A binder for this site on the ASCH domain protein from Clostridia has to reconcile two kinds of chemistry. Exposed aromatic and aliphatic side chains offer greasy surface to cover, but they lie among acids and bases that need either a partner or access to water. None of the binders described here has been made or assayed, so every structure and every effect on binding is a prediction.

The target sequence is: MLHEMSLFSGPFEQIKSGGKTIEVRLNDSKRQKVHPGDVIRFFKLPERREILLVRVVGRCEFASFAELYATAPPAAFGGTSAEQLLAETYEIYTPEQERQYGALGLQITLLPPA

The starting minibinder, of 71 residues, is: NKYEELIRKIVERMIKRNAERKAKAKTPAGKRRLREKVYAQALELLIEEGMDEGDPDFNAVAAKIVARVMQ

Here is the predicted structure of the unmutated complex.
Amino acid sequence: MLHEMSLFSGPFEQIKSGGKTIEVRLNDSKRQKVHPGDVIRFFKLPERREILLVRVVGRCEFASFAELYATAPPAAFGGTSAEQLLAETYEIYTPEQERQYGALGLQITLLPPA
Amino acid sequence: NKYEELIRKIVERMIKRNAERKAKAKTPAGKRRLREKVYAQALELLIEEGMDEGDPDFNAVAAKIVARVMQ
Repeated sequence: MLHEMSLFSGPFEQIKSGGKTIEVRLNDSKRQKVHPGDVIRFFKLPERREILLVRVVGRCEFASFAELYATAPPAAFGGTSAEQLLAETYEIYTPEQERQYGALGLQITLLPPA
Repeated sequence: NKYEELIRKIVERMIKRNAERKAKAKTPAGKRRLREKVYAQALELLIEEGMDEGDPDFNAVAAKIVARVMQ
């Protein structure tokens, strides 16, 4: 299954370099359809010209982003600390969205360019 | 515009949410960081409302939301 998602340049480059191995999202209805073995095409924002292809190799759901960020070193998420990662996450998602959907961690590996 | 109602709904939610941060963003770098976070919020709200990220209009709709929130 192919899924399409967008990333800003920081996270995009961190995946491209191999430093960021876990993508974090709200576990909304779209993300509930993403399973291990699936492929994600990431578009680099804002221009959406550059892409990366990744394979989902793992999937973990949590009630909160705090629980998710406790599962691995901050670098795996592309951050420097759990506190920094949480603060940035809550700039995008609200606590209400977190309560409604939960947090999703997707372990990913970079695929060769098509 | 077939997305105008959706855009209006999301903009209304986002203006209130971002008002304080918008008032505090004074430097060019701070404004760029705010725009990036506003953009991320818009994308996630569009997805929550059911818009397909692969829709050819997705980025243009997100950009309209960002422009209205940031003005």

The binder lays its second helix across the site, from the target's Phe8, past Glu91, Ile92 and Tyr93, to Lys30. Its first helix adds Arg17 and Arg21 near the target's Glu91 and Ile92. Every change below is made in the binder, and each variant is judged against the incumbent, the best design so far.

The first variant combines Glu36Asp, Ile47Val and Glu53Arg, and it underperforms in silico. It cannot be placed reliably on the target, so only the old contacts can guide us. The binder's Glu36 rests on the target's Phe8 and its Ile47 on Lys30, and both are shortened. Glu53, in a binder loop, forms salt bridges with the target's Lys30 and Arg31, which would plausibly repel an arginine.

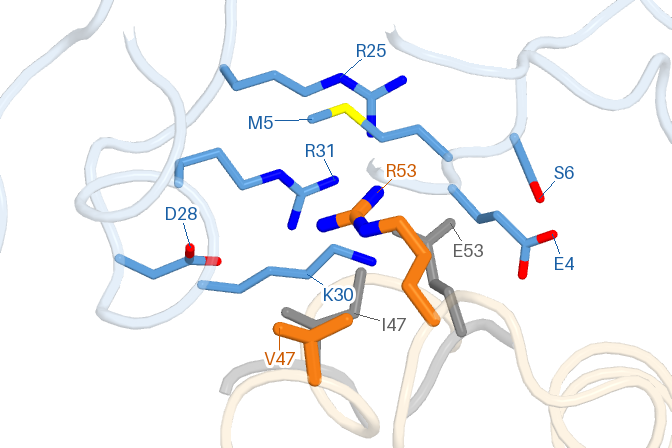
Glu53Arg and Ile47Val, overlaid on the earlier design's pose near the target's Lys30 and Arg31, with old side chains in gray, new ones in orange and target residues in blue. The close-ups each come from a single predicted structure, whose polar contacts are dashed; the text counts only contacts that most of the models share.

With Glu36Val, Gln41Lys and Leu45Ile, predicted binding is weaker, and again no dependable pose emerges. In the incumbent, Gln41 lies against the target's Ile92 and hydrogen-bonds to the backbone of Glu91, a fit that lysine may not reproduce. Valine and isoleucine also branch close to the backbone, which suits a helix less well.

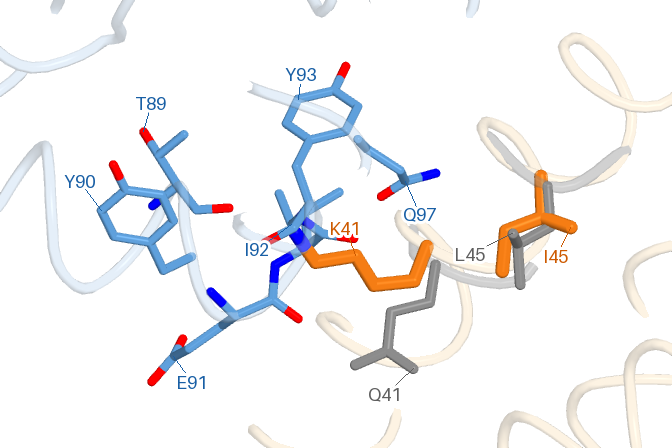
Gln41Lys and Leu45Ile, superposed on the earlier pose beside the target's Glu91, Ile92 and Gln97.

Glu36Lys, Glu44Lys and Leu45Asn together are predicted to be harmful, leaving the binding mode uncertain. The binder's Glu44 pairs with the target's Arg25 and Arg31, although it also sits near the like-charged Asp28. Lysine would suit the aspartate but face two arginines, perhaps a poor exchange. The binder's Leu45 only grazes the target's Gln97, so it has little direct contact to lose.

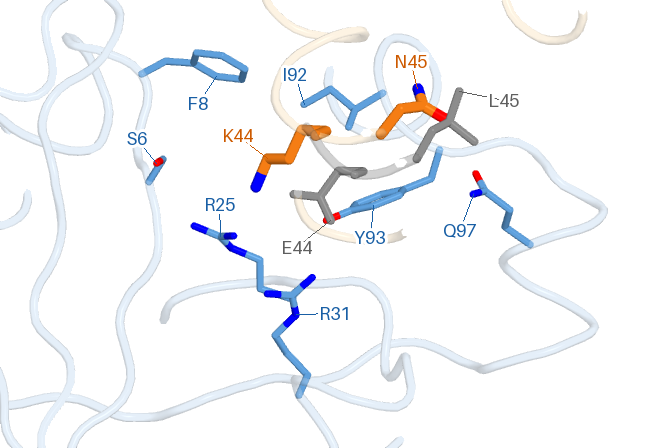
Glu44Lys and Leu45Asn, with the target's Arg25, Arg31, Tyr93 and Gln97.

When Glu36Trp is made alone, the modelled interface deteriorates. An indole might seem a natural partner for the target's Phe8, which the glutamate touches, yet the variant has no well-defined position on the target. The ring may be too bulky and rigid for this spot, though no contacts are available to confirm that.

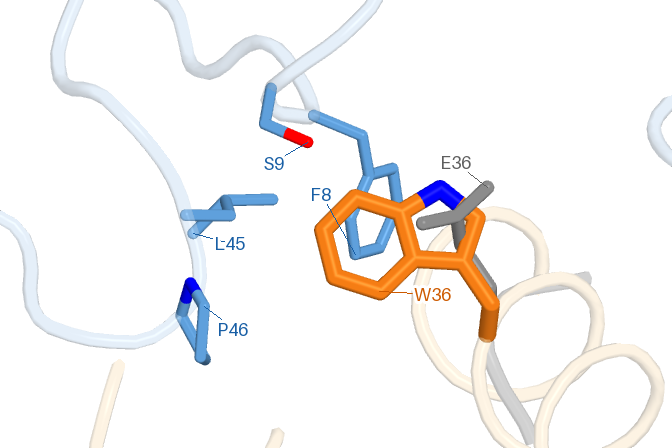
Glu36Trp, placed on the earlier pose next to the target's Phe8, Ser9, Leu45 and Pro46.

The next variant carries Tyr39Arg, Ala40Arg and Gln41Tyr, and its predicted binding is weaker. The original residues cover the target's Phe8 and Ile92, and Gln41 supplies the hydrogen bond to the target backbone. Two long cations and a new ring probably crowd this largely nonpolar patch, but with the docking unresolved I cannot separate their effects.

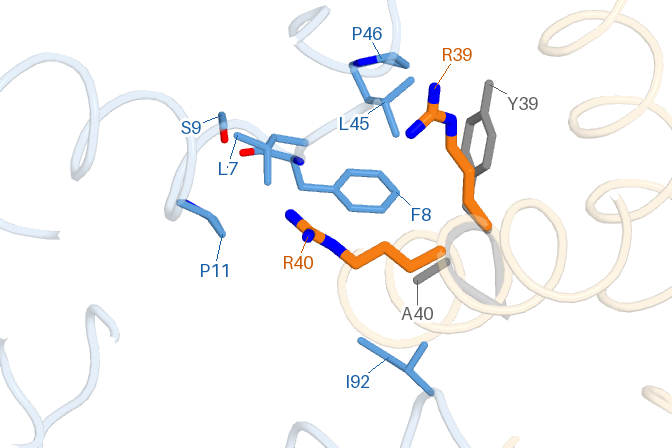
Ala40Arg and Tyr39Arg, overlaid on the earlier pose by the target's Phe8, Pro46 and Ile92.

Glu36Met, Leu43Tyr and Glu53Gln underperform in silico and yield no trustworthy complex. Methionine is a reasonable neighbour for the target's Phe8, but the other changes carry risks. Tyrosine adds bulk where the binder's Leu43 just brushes the target's Ser6 and Leu45, and glutamine removes the charge that engages the target's Lys30 and Arg31.

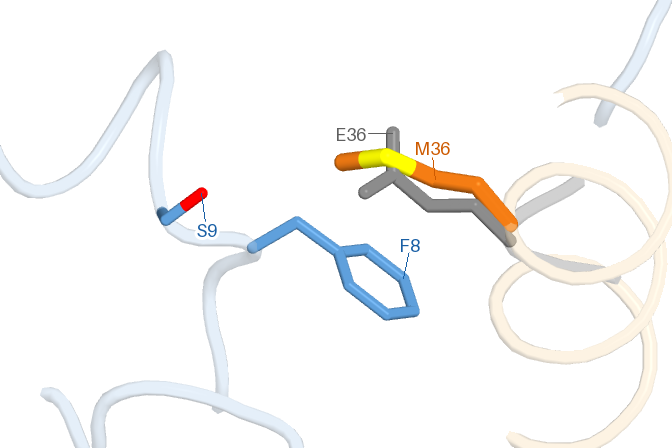
Glu36Met, superposed on the earlier pose with the target's Phe8 and Ser9.

Pairing Glu36Pro with Tyr39Asp is predicted to be harmful, and the binder's placement becomes doubtful. Both original side chains lean on the target's Phe8. Proline lacks the backbone NH that a helix needs, and aspartate replaces a broad ring with a short, charged group, so either could undermine this part of the interface.

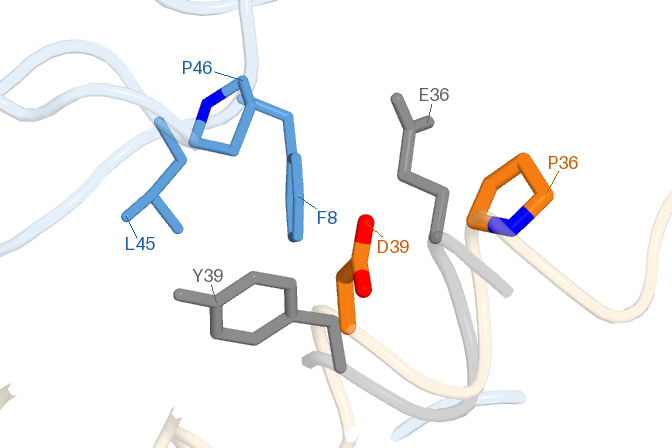
Tyr39Asp and Glu36Pro, set on the earlier pose near the target's Phe8, Leu45 and Pro46.

The modelled interface deteriorates with Glu36Lys, Ala40Leu and Glu48Leu. The binder's Ala40 sits against the target's Ile92, where leucine may not have room. Its Glu48 meets the target's Tyr101, and leucine there gives up any capacity for hydrogen bonding. Neither explanation can be checked, since the variant settles into no convincing pose.

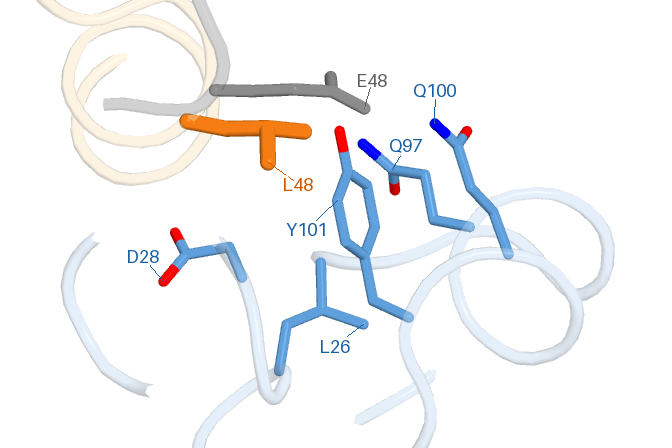
Glu48Leu, with the target's Leu26, Asp28, Gln97 and Tyr101.

For Glu36Asp, Lys37Ile and Glu53Pro, predicted binding is weaker and the geometry is again unreliable. The set shortens the side chain on the target's Phe8, removes Lys37's salt bridge to the target's Glu91, and takes away the acid facing Lys30 and Arg31. The starting design remains the incumbent.

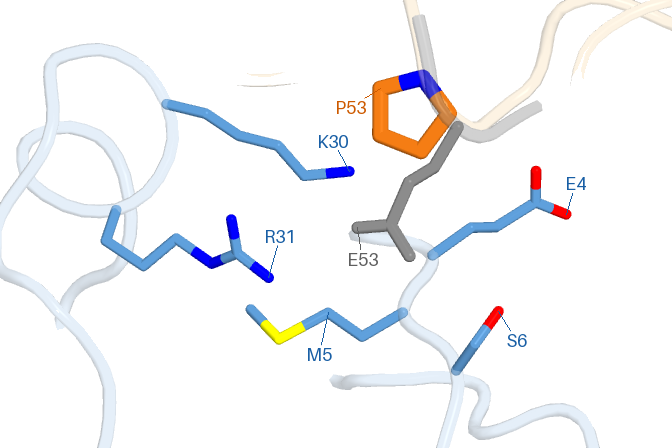
Glu53Pro, overlaid on the earlier pose beside the target's Ser6, Lys30 and Arg31.

Lys37Ile on its own outperforms the incumbent in silico and is carried forward. Isoleucine gives up the salt bridge to the target's Glu91 but still lies against that residue. The binder's Arg21 and Arg33 are available to pair with the same acid, so the lysine's charge may be redundant and a compact nonpolar contact more useful. The preceding setback therefore probably comes from Glu36Asp, Glu53Pro or the combination.

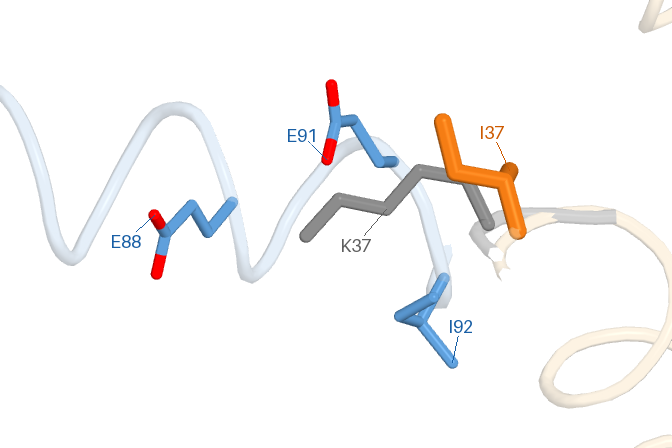
Lys37Ile, with the target's Glu88, Glu91 and Ile92.

Adding Arg33Lys, Tyr39Arg and Leu45Tyr is predicted to be harmful. The binder's Arg33 forms a salt bridge with the target's Glu91, which lysine hardly reaches. Tyr39 now rests on the target's Leu45 and Pro46, whereas arginine finds no lasting partner. The new tyrosine only skims the target's Thr94 and Gln97, apparently too little to repay those losses.

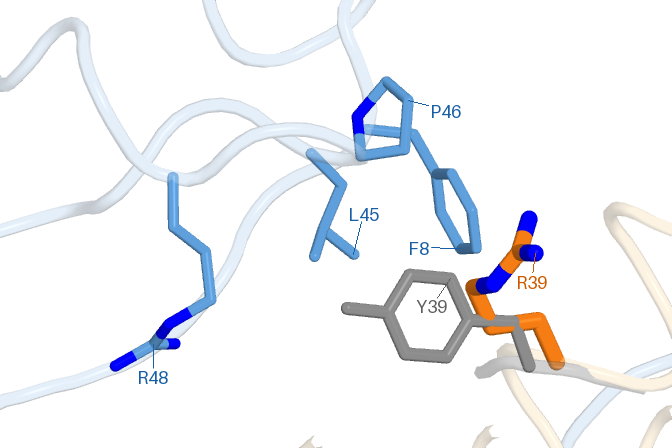
Tyr39Arg, with the target's Phe8, Leu45, Pro46 and Arg48.

With Ile47Trp and Glu53Tyr, the modelled interface deteriorates sharply, and no credible pose survives. Both original residues engage the target's Lys30, the isoleucine through nonpolar contact and the glutamate through charge. Two large aromatics probably overfill this corner while leaving the lysine without its acid.

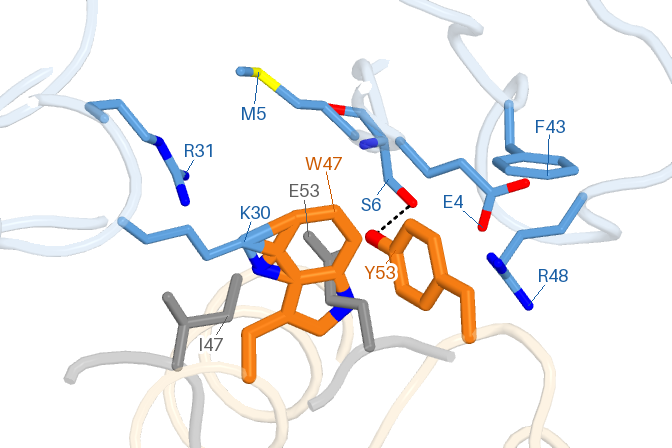
Glu53Tyr and Ile47Trp, near the target's Ser6, Lys30 and Arg31.

Leu43Phe, a single change, underperforms in silico. Leucine contacts the target's Leu45, and the ring extends that contact to Ser6 and Arg48. Elsewhere, however, the binder's Tyr39 leaves the target's Leu45, and its Glu44 and Glu48 lose hydrogen bonds to the target's Tyr93 and Gln97. The larger side chain seems to gain local contact by unseating the rest of the helix.

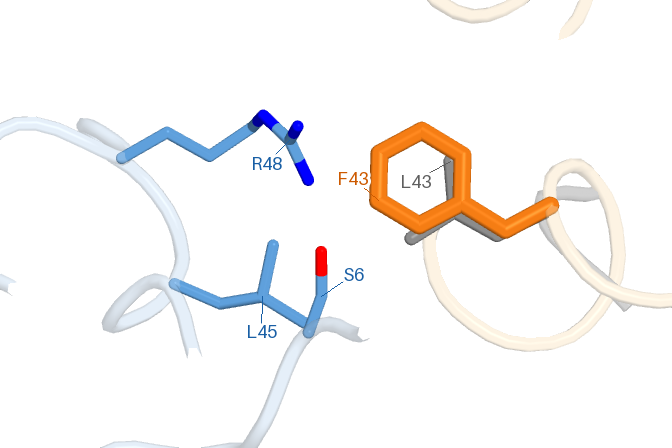
Leu43Phe, with the target's Ser6, Leu45 and Arg48.

Glu44Ala with Ala63Glu makes predicted binding much stronger, and this variant becomes the incumbent. Alanine still touches the target's Tyr93, but gives up the hydrogen bond to it and the salt bridges to Arg25 and Arg31. It also ends the close approach of like charges at the target's Asp28. The binder's Ile47 now reaches Asp28, and its Glu53 regains Arg31. Glu63, in the third helix, makes only glancing contact with the target's Pro46. A better seating of the binder may explain the gain, but neither change is tested alone.

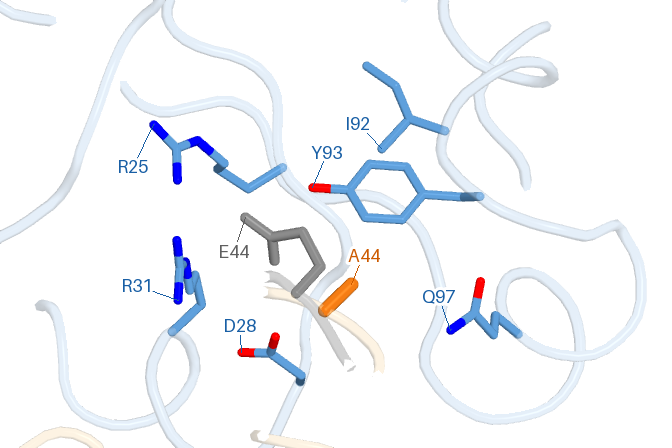
Glu44Ala, with the target's Arg25, Asp28, Arg31 and Tyr93.

Glu36Gln, Leu43Glu and Ala44Glu come next, and the modelled interface improves, so all are kept. Where Glu36 simply touches the target's Phe8, glutamine also contacts Leu45 and Pro46 and hydrogen-bonds to Ser9, including its backbone. An amide can donate hydrogen bonds as a carboxylate cannot, which may explain the fit. Glu43 turns a marginal contact into a hydrogen bond with the target's Ser6. The binder's Arg32 and Arg35 settle on the target's Pro46, and Arg32 pairs with the target's Glu47.

The restored Glu44 lies against the target's Leu26, Asp28 and Tyr93 without its former salt bridges, so an acid near Asp28 is evidently tolerable. Meanwhile the binder's Tyr39 leaves the target's Phe8, and the new Ile47 and Glu53 contacts from the previous variant lapse. The credit belongs to the set as a whole.

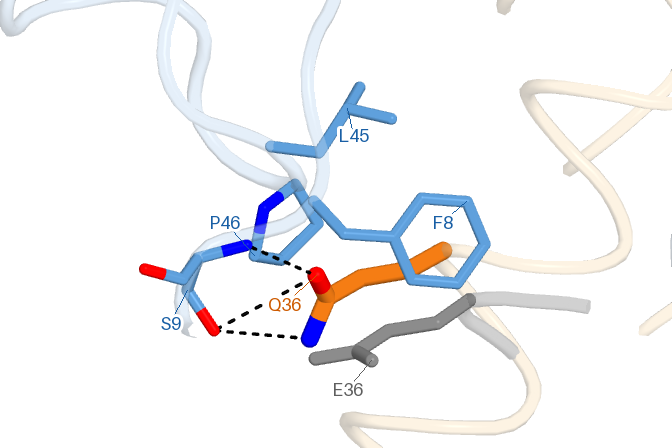
Glu36Gln, with the target's Phe8, Ser9, Leu45 and Pro46.

Tyr39Met is predicted to be very harmful. The tyrosine spans the target's Leu45 and Arg48, while methionine scarcely reaches Leu45. The binder's Arg32 and Arg35 also lose their hold on the target's Pro46 and Glu47. Gains elsewhere, including salt bridges from the binder's Glu43 to the target's Arg48 and from Glu53 to Arg31, do not compensate. I infer that the tyrosine's broad ring helps seat the helix against this target loop.

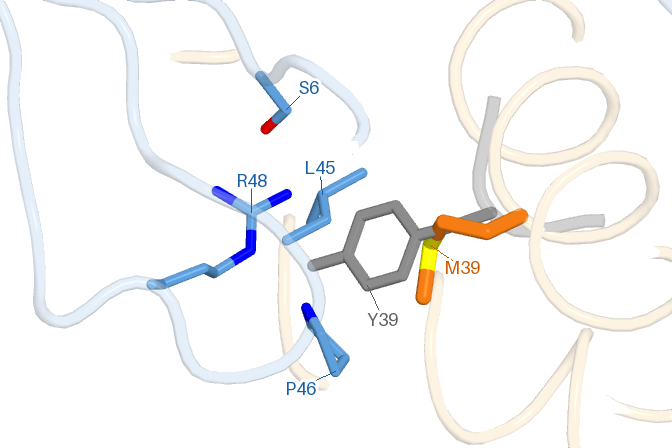
Tyr39Met, with the target's Ser6, Leu45, Pro46 and Arg48.

Gln36Arg with Tyr39His gives weaker predicted binding. Arginine retains the target's Phe8 but loses Leu45, Pro46 and the hydrogen bonds to Ser9. The smaller histidine ring touches the target's Phe8 and Leu45 but no longer Arg48. The binder's Arg32 comes away from the target's Pro46 and Glu47, and Arg21 loses its close packing with Glu91. Added contacts from the binder's Glu53 and Asn59 do not offset this, and the incumbent stands.

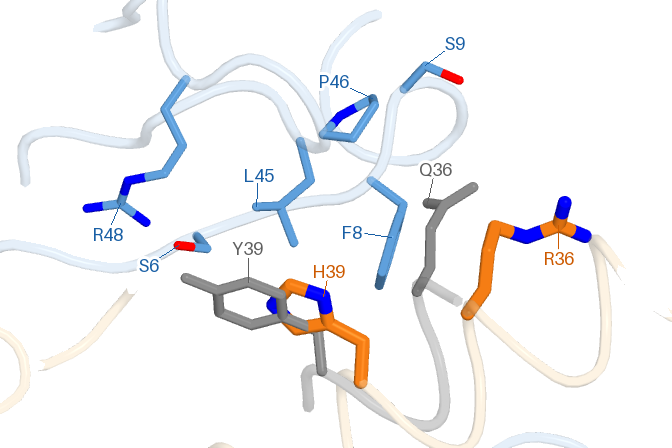
Gln36Arg and Tyr39His, with the target's Phe8, Ser9, Leu45, Pro46 and Arg48.

The best design overall carries Glu36Gln, Lys37Ile, Leu43Glu and Ala63Glu, with position 44 back at its original glutamate. It far outperforms the starting design in silico, and its interface is modelled with confidence.

Its sequence is: NKYEELIRKIVERMIKRNAERKAKAKTPAGKRRLRQIVYAQAEELLIEEGMDEGDPDFNAVAEKIVARVMQ

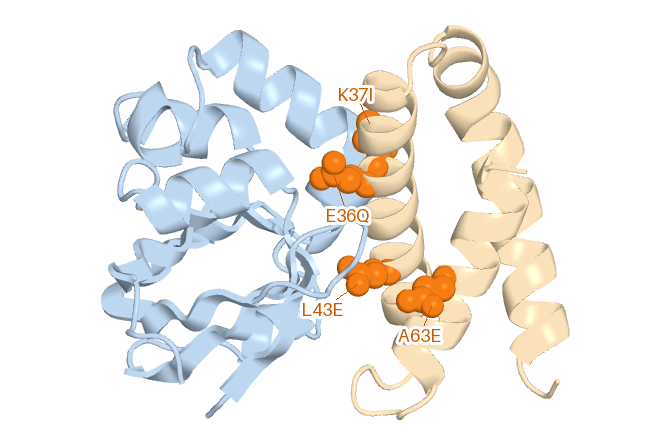
The whole final complex, with the target in pale blue, the binder in pale orange and the side chains that differ from the start as orange spheres.

The predictions favor a binder whose second helix covers the target's Phe8 and Ile92 while meeting the polar groups around them. The clearest evidence, from single changes, supports isoleucine over lysine at binder position 37, against the target's Phe8 and Glu91, and tyrosine over methionine at 39, against the target's Leu45 and Arg48. Glutamine at 36 and glutamate at 43 offer hydrogen bonds to the target's Ser9 and Ser6, although they succeed only as part of a set. Small Ala40 and the amide of Gln41 suit the target's Ile92 and the neighbouring backbone. Position 44 accommodates either alanine or glutamate, depending on context.

Around that centre, the models favor complementary charge, with binder arginines at 21 and 33 for the target's Glu91, another at 32 for its Glu47, and Glu53 alongside Ile47 for its Lys30. The binder's Glu48 provides a polar partner for the target's Gln97. They disfavor large aromatics at binder positions 36 and 43 and, on evidence from combined changes, extra bulk at 40 or 47, lysine at 44 and loss of the acid at 53.